# Shaping a minibinder against a Serratia tail fiber assembly protein

The target was a tail fiber assembly protein from Serratia.

Target sequence: MMKLDNLKRYQPEEPPFGENTLYLIDEHGRDWYEAQSKFTKAIKLAIDARGIIRSIATDVSTLFPENLSVVEVDSIPDACNIGGNWLYANGEVKEREPSRDEVIAQAEKLKAKKLSDAAIAIAPLQDAVDLGIATEAEIALLKEWKTYRVALNRVALDDGTGIEWPIFPHDHS

Starting binder sequence: QKKDKKYKIKVEDEDGKTVQIFDATYENGKLNLDYKPIDDDGIYKVTIERDGGTNQFTAPSFKEAIAKIKYIILNQ

The two are predicted to dock like this:
């Protein structure tokens, strides 16, 4: 059973495929290109330091395993994917629950996207108001978006569960 | 890497919805990717298919997904 541990960039003293090729070496001094032929199982997995599956390949040469470990298995569950909820440990592939920190980080990313969307929507409406040419519909929509953004900034993310997101203003065409 | 190759690329968003499917070809040292640019951040899942194998990975933007595809193809 072949495993490469935490592959990092390096430059060999005599680069066999030229100086412009990106070379990787694992923690045990094994070169990525030399090691590829040692994989014999149908499926190769690139996993991070927590064992989370980040890439799945049938052809090992298509992996980009910088800062990852590479392992092999004969099969994976049909539902297995690279979405971040699948773990490799000790030859086994298992589904996992995201950690509390990961749930909070996902919520933070969603909040940032919602704030960005609000800023994009607000900018032209605010310009119309500032220029004195806003329609009544534009003034009303601006108030809706600003109300949404205020509520959104007040959303607490410290638990990751039970988050109530404010209702997204919709098109008032 | 000097082999001429043809690849089918599938890009999906975080919810698993297909964003694009396009061809990539590497011929005579020239790489051609037939995609429509997307200037948006988000988690994208990429599947690269060629004769005899597949590879899947994620990227934090469409631009990064394309960069990673190019890297993989050019370093084979």
């Amino acid at each position: 059973m072949m495993k490469l541990d935490n592959l990092k960039r390096y430059q060999p003293e005599e680069p066999p495929f030229g100086e412009n090729t990106l070379y990787l070496i694992d923690e045990h001094g094994r070169d990525w290109y030399e090691a590829q032929s040692k994989f014999t199982k149908a499926i190769k997995l690139a996993i991070d330091a927590r064992g989370i599956i980040r890439s799945i390949a049938t052809d090992v040469s298509t992996l980009f395993p910088e800062n990852l470990s590479v392992v092999e298995v004969d099969s994976i569950p049909d539902a297995c994917n690279i979405g971040g909820n699948w773990l490799y440990a000790n030859g086994e592939v298992k589904e996992r629950e995201p950690s509390r920190d990961e749930v909070i980080a996902q919520a933070e990313k969603l909040k940032a996207k919602k704030l960005s969307d609000a800023a994009i929507a607000i900018a032209p409406l605010q310009d119309a108001v500032d220029l004195g040419i806003a329609t009544e519909a534009e003034i009303a929509l601006l108030k809706e978006w600003k109300t949404y953004r205020v509520a959104l900034n007040r959303v607490a993310l410290d638990d990751g569960t039970g988050i109530e997101w404010p209702i997204f203003p919709h098109d008032h065409s | 890497q000097k082999k001429d190759k043809k690849y089918k690329i599938k890009v999906e968003d975080e919810d698993g919805k297909t964003v694009q499917i396009f061809d990539a070809t590497y011929e005579n040292g020239k790489l051609n990717l037939d995609y429509k640019p997307i200037d948006d951040d988000g988690i994208y899942k990429v599947t690269i298919e060629r004769d005899g194998g597949t590879n899947q990975f994620t990227a934090p933007s469409f631009k990064e997904a394309i960069a990673k595809i190019k890297y993989i193809i050019l370093n084979q």

Every structure and every effect on binding described here was predicted by computer rather than measured.

## The binder's fourth and fifth strands and its helix

The first mutant, combining K45M and R50G in the binder's fourth strand with T54A and Q56L in its fifth, showed poorer predicted binding than the start. All four changes removed polar side chains. Neither sequence could be placed reliably on the target, so contacts could not explain the decline. The start remained the working design.

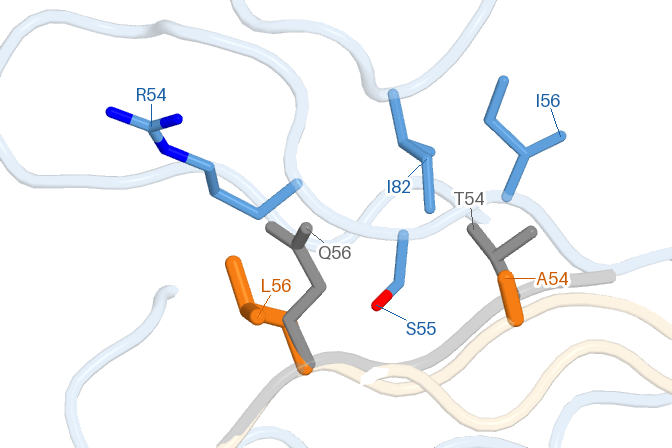
T54A and Q56L near target R54, S55, I56 and I82, with the old binder laid onto the new pose; close-ups show old side chains in gray, new ones in orange and target residues in blue. Throughout, dashed lines are the polar contacts of just the one model drawn; the description keeps to bonds found in a majority of the models.

Relative to the working design, Y71I in the binder's helix made the predicted interaction much stronger. A well-defined complex emerged, with I71 resting against target L22 and F64. A compact, nonpolar side chain plausibly suited these two hydrophobic residues better than a large ring bearing a hydroxyl, although the earlier placement was too uncertain for a direct comparison. This mutant became the working design.

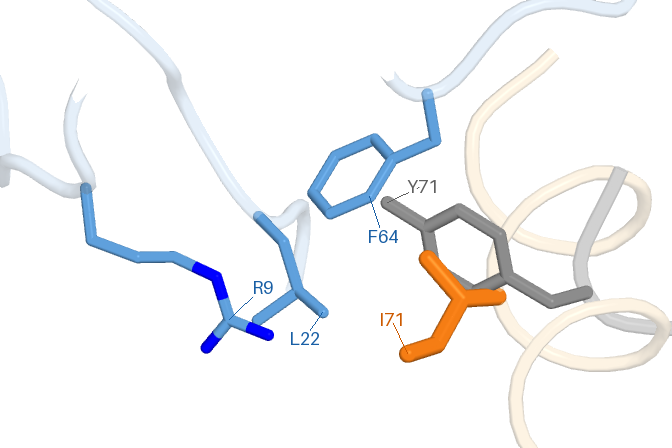
Y71I with target R9, L22 and F64.

With that design as the baseline, T54Q, N55V and Q56N in the fifth strand, plus Q76H at the binder's C-terminus, sharply lowered predicted affinity. Binder T54 and Q56 had paired backbone to backbone with target T58 and I56. Between them, N55 had hydrogen-bonded to target S55 and the backbone of T62, while Q76 had bonded to the backbone of target S61. The mutant had no dependable placement and was dropped. Valine cannot make asparagine's side-chain hydrogen bonds, which was one possible cause.

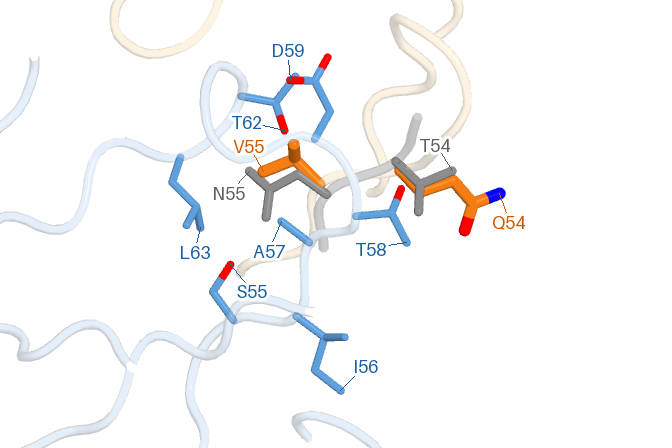
T54Q and N55V near target S55 to D59, T62 and L63, with the mutant laid onto the earlier design's pose.

Together, K45D, N55Y, Q56G and Q76I made modelled binding far weaker, and were discarded. Binder K45 had lain against target I82, and the other three positions had all supplied hydrogen bonds. The binding mode again became uncertain. Tyrosine may have been too bulky for the site of N55, and glycine tends to destabilize strands, but neither effect was tested alone.

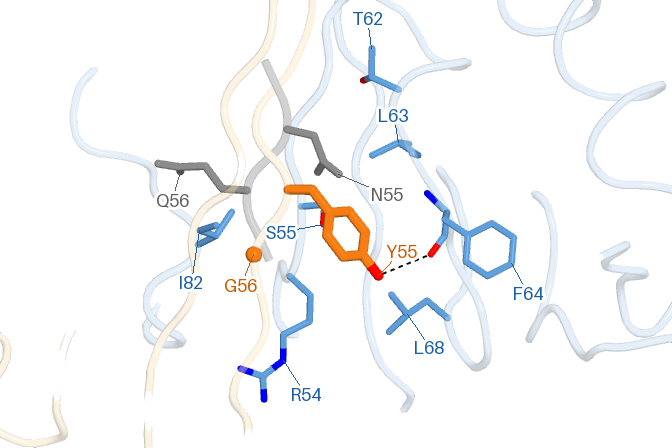
N55Y and Q56G with target R54, S55, T62, L63, F64, L68 and I82.

## The paired strand and nearby loops

The predicted outcome of D40K and G42E, both in a binder loop, together with Q56E was a gain in binding. The loop positions had no persistent contact with the target before or after. Binder E56 made the same backbone hydrogen bonds to target S55 and I56 as glutamine had. The contacts therefore left the gain unexplained, and all three changes were carried forward.

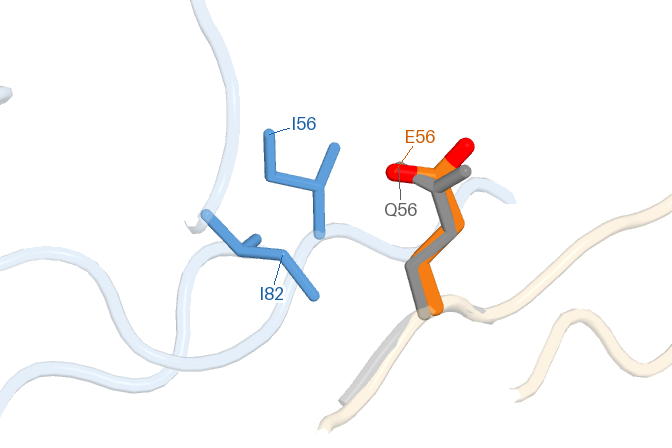
Q56E with target I56 and I82.

As for E14A, R50F, T54V and N55L, the binder was predicted to end up binding much worse. Binder E14 had formed a salt bridge with target K109, and R50 had formed another with target D59 while hydrogen-bonding to S61. Nonpolar side chains could replace neither these links nor the hydrogen bonds of binder N55, which probably helps explain why no reliable complex was found. The working design stayed as it was.

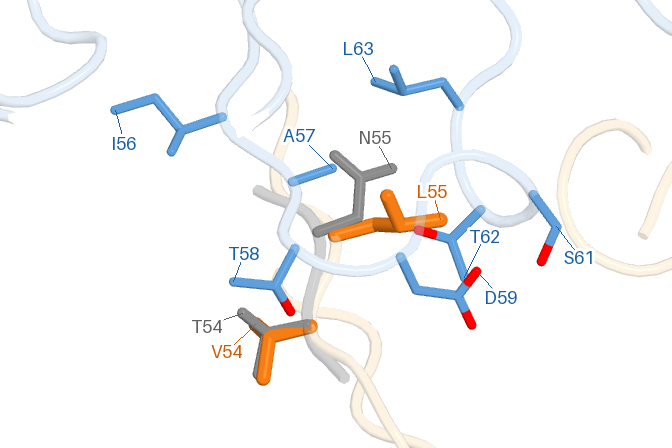
N55L and T54V near target I56 to D59 and S61 to L63, with the mutant laid onto the earlier design's pose.

The mutant carrying D39E, K45T, E49T and T58A showed better predicted binding. Binder positions 39 and 49 had no lasting hold on the target in either form. T45 lay against target I82 as lysine had, whereas binder A58 only grazed target R54 and I82, where threonine had sat firmly against I82. Hydrogen bonds from binder N75 to target Y33 and from binder Q76 to target S61 disappeared. Nothing in these contacts accounted for the improvement, but all four changes entered the working design.

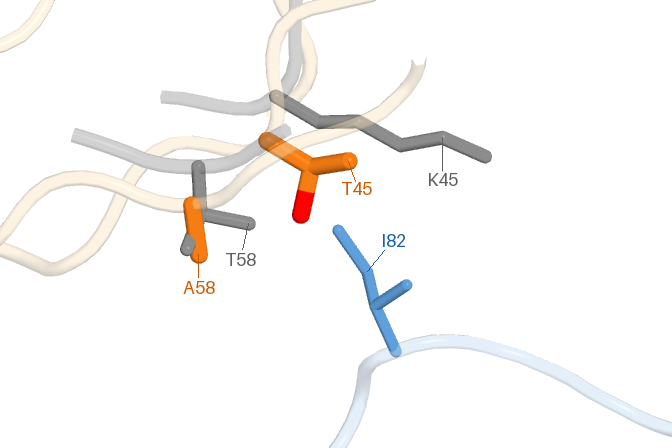
Binder changes T58A and K45T with target I82.

Compared with this design, N55Y, E56M and Q76H made the computed interaction far weaker. Binder N55 had been bonded to target S55 and T62, E56 by now touched target I82 alongside its backbone pairing, and Q76 had leaned on target S61. The mutant could not be positioned with any certainty and was set aside. As before, replacing N55 coincided with an uncertain complex, though other changes accompanied it.

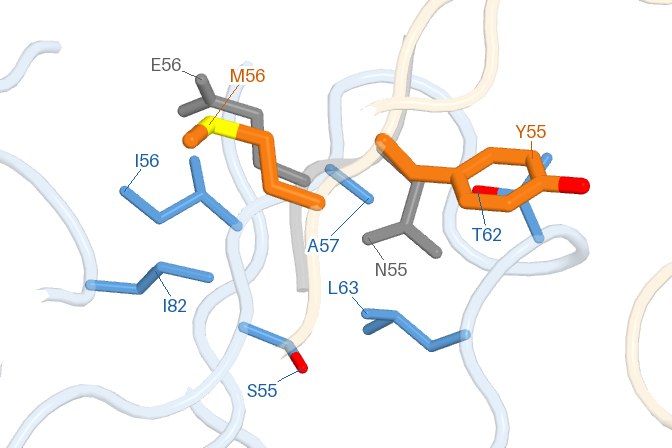
N55Y and E56M with target S55, I56, A57, T62, L63 and I82.

## Around target D59, S61 and T62

Against the same baseline, R50E, E56A and I72V lowered predicted affinity. Binder E50 touched target T62, but it put a negative charge beside target D59 in place of arginine's salt bridge and its hydrogen bond to S61. A56 kept the backbone pairing but no longer reached target I82, and V72 preserved isoleucine's contact with target T62. Charge repulsion was the likeliest culprit, and a new contact between binder N75 and target F64 did not offset the losses. None of the changes was kept.

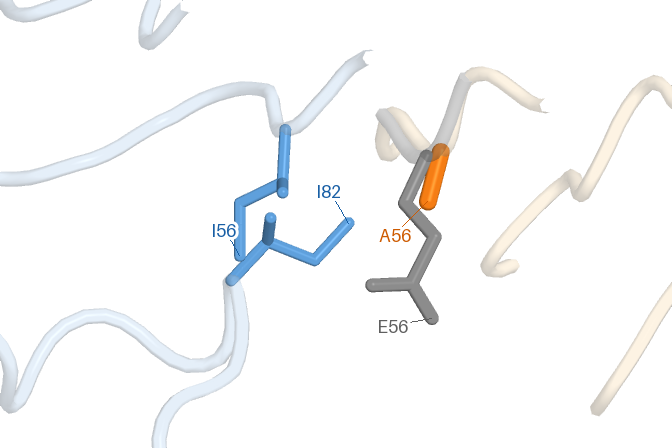
E56A with target I56 and I82.

N32T, I48L, R50K and K68Q together made predicted binding stronger. Binder L48 reached target T62, which isoleucine had not, while K50 preserved both the salt bridge to target D59 and the hydrogen bond to S61. Position 32 stayed out of the interface, and position 68 still only brushed target F64. Binder N75 gained contacts with target Y33 and F64, and Q76 a hydrogen bond to target S61. A closer fit with the positive charge intact may explain the gain, and this mutant became the working design.

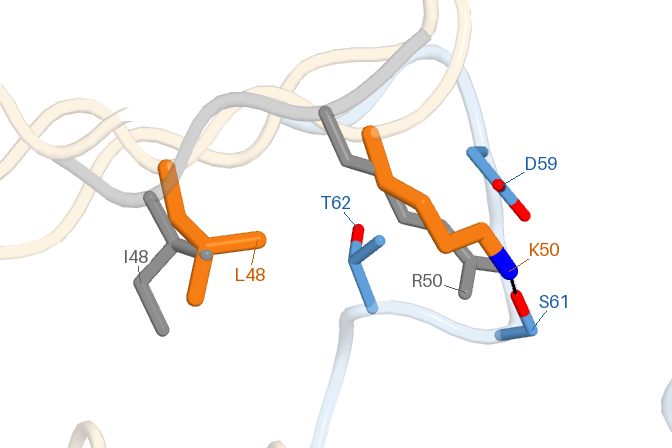
R50K and I48L with target D59, S61 and T62.

The computed outcome of K2L, G53S, E56I and I72Y was a large loss of binding. Binder K2 had made no regular contact, G53 had skimmed target T58 and D59, E56 had paired with the target strand, and I72 had rested on target T62. Larger side chains at 53 and 72 might have crowded the interface, but the mutant's placement was too doubtful to tell. It was not retained.

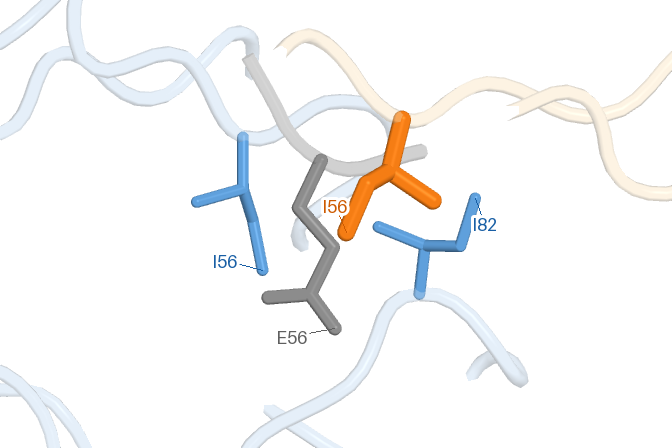
E56I with target I56 and I82.

## The margins of the interface

With E14Q, D41Y, T54Q and A58Y, the binder ended up binding much worse in the prediction. Binder Q54 kept its backbone hydrogen bonds to target T58, and Y58 lay against target I82 and G83. Two previously unengaged loop positions reached the target, Y41 meeting K113 and Q14 lightly touching L110 and K113. Binder N75, however, lost target F64. These mostly added contacts did not explain so large a decline, and the mutant was dropped.

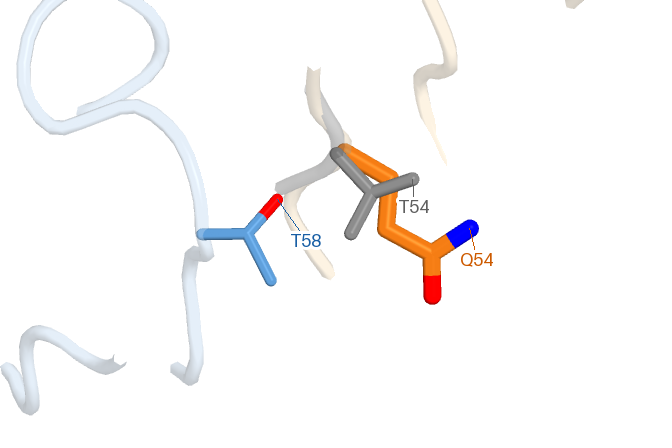
T54Q with target T58.

The A58K, Q68N and N75V mutant showed far poorer predicted binding. Binder K58 settled against target I82, while the shorter N68 lost its slight touch on target F64. V75 still met target L22, F64 and Y33, but could not make asparagine's hydrogen bond to the backbone of L22. Binder Q76 also lost a hydrogen bond to target S61. Weaker polar anchoring at the end of the helix may have contributed, and the working design was unchanged.

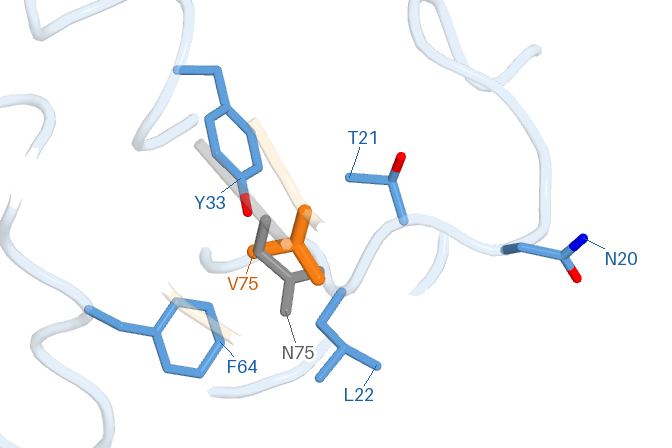
N75V with target N20, T21, L22, Y33 and F64.

Relative to the working design, I43S made the predicted interaction neither stronger nor weaker. This binder loop position gained a hydrogen bond to target K109, where isoleucine had made no consistent contact. Such a peripheral bond may do little more than replace one with water. I43 was retained.

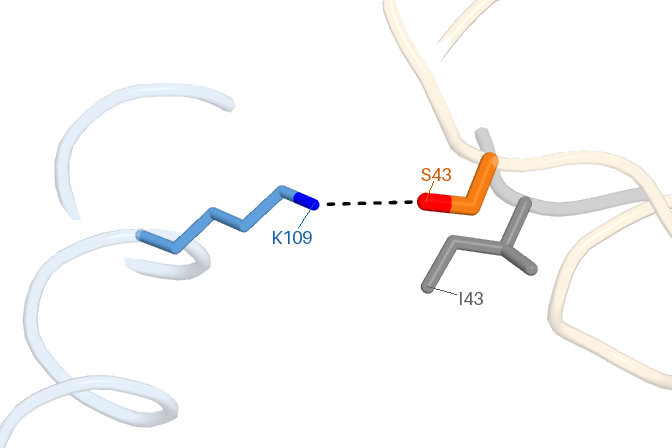
I43S with target K109.

## The central strand and its neighbours

From the same baseline, K50R, N55V, Q68K and I71Y greatly lowered expected affinity. Binder V55 still sat against target A57 and T62 but lost the hydrogen bonds to S55 and T62. R50 kept the salt bridge to target D59 without the bond to S61, and K68 rested on target F64. Y71 touched target L22 and F64 and hydrogen-bonded to L22 and Y33, while binder N75 lost target L22 and binder L48 lost target T62. Tyrosine could thus be accommodated, but perhaps at its neighbours' expense. The mutant was discarded.

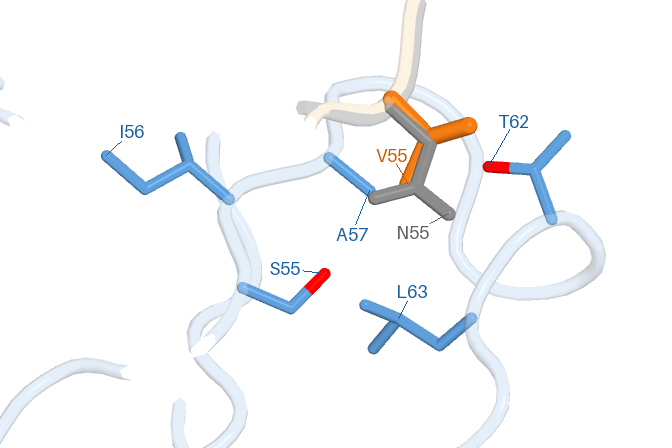
N55V with target S55, I56, A57, T62 and L63.

F57W, in the fifth strand, made modelled binding about the same. Phenylalanine had only brushed target R54, S55 and I82, whereas tryptophan lay more fully against S55. Meanwhile, binder N75 lost its backbone hydrogen bond to target Y33. The larger ring seemed to be tolerated without net benefit, so F57 stayed.

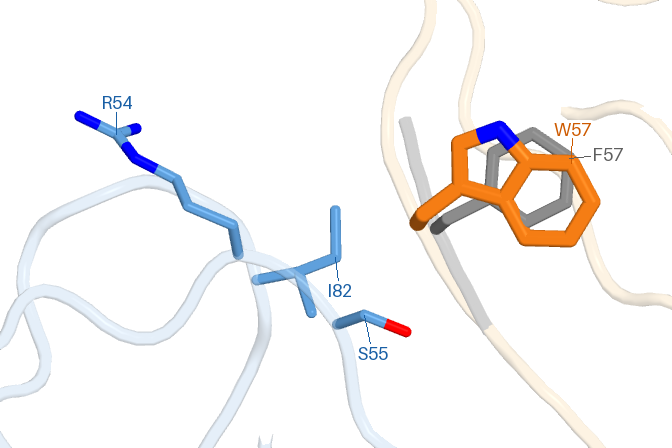
F57W with target R54, S55 and I82.

The predicted outcome of L48K, N55T and E56H was a large loss of binding. Binder K48 hardly reached target T62. T55 hydrogen-bonded to T62 but lacked asparagine's bonds to that residue's backbone and to target S55. H56 kept the strand pairing, resting on target I56 instead of I82. Binder K50 also lost target D59 and S61, suggesting that the disturbance had spread to neighbouring contacts. These changes were not adopted.

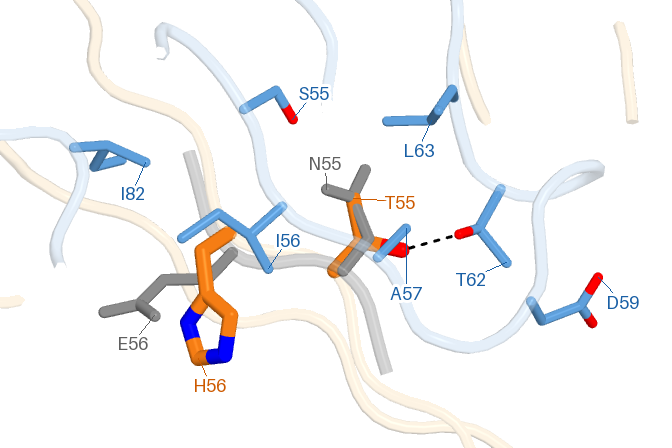
N55T and E56H with target S55, I56, A57, D59, T62, L63 and I82.

## What the target wants from a binder

The best design overall was the working design completed by N32T, I48L, R50K and K68Q, which also carried Y71I, D40K, G42E, Q56E, D39E, K45T, E49T and T58A. It had a well-defined modelled interface and far better predicted binding than the start.

Final binder sequence: QKKDKKYKIKVEDEDGKTVQIFDATYENGKLTLDYKPIEKDEIYTVTLTKDGGTNEFAAPSFKEAIAQIKIIILNQ

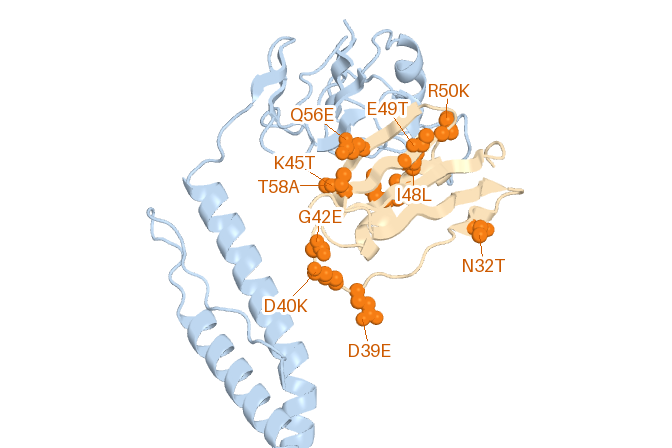
The whole final complex, with the target in pale blue, the binder in pale orange and side chains that differ from the start as orange spheres.

The predictions favored a binder strand that paired, through the backbone at positions 54 and 56, with target T58 and I56. Between them they favored N55, whose small amide bonded to target S55 and T62. Every mutant that replaced it fared far worse, although none did so in isolation. They also favored a positive side chain at binder position 50, facing target D59 and S61.

Around this polar centre, the preferred designs used medium-sized aliphatic residues: binder L48 and I72 against target T62, and I71 against target F64. Y71I was the only improvement traceable to a single change. Binder T45 and E56 covered target I82, while the amides of binder N75 and Q76 reached the backbones of target L22 and S61.

The predictions argued against tyrosine at binder position 71 and, less directly, against a negative charge at 50 or replacing the amides at 55, 75 and 76. Extra contacts at binder positions 43 and 57 brought no computed benefit.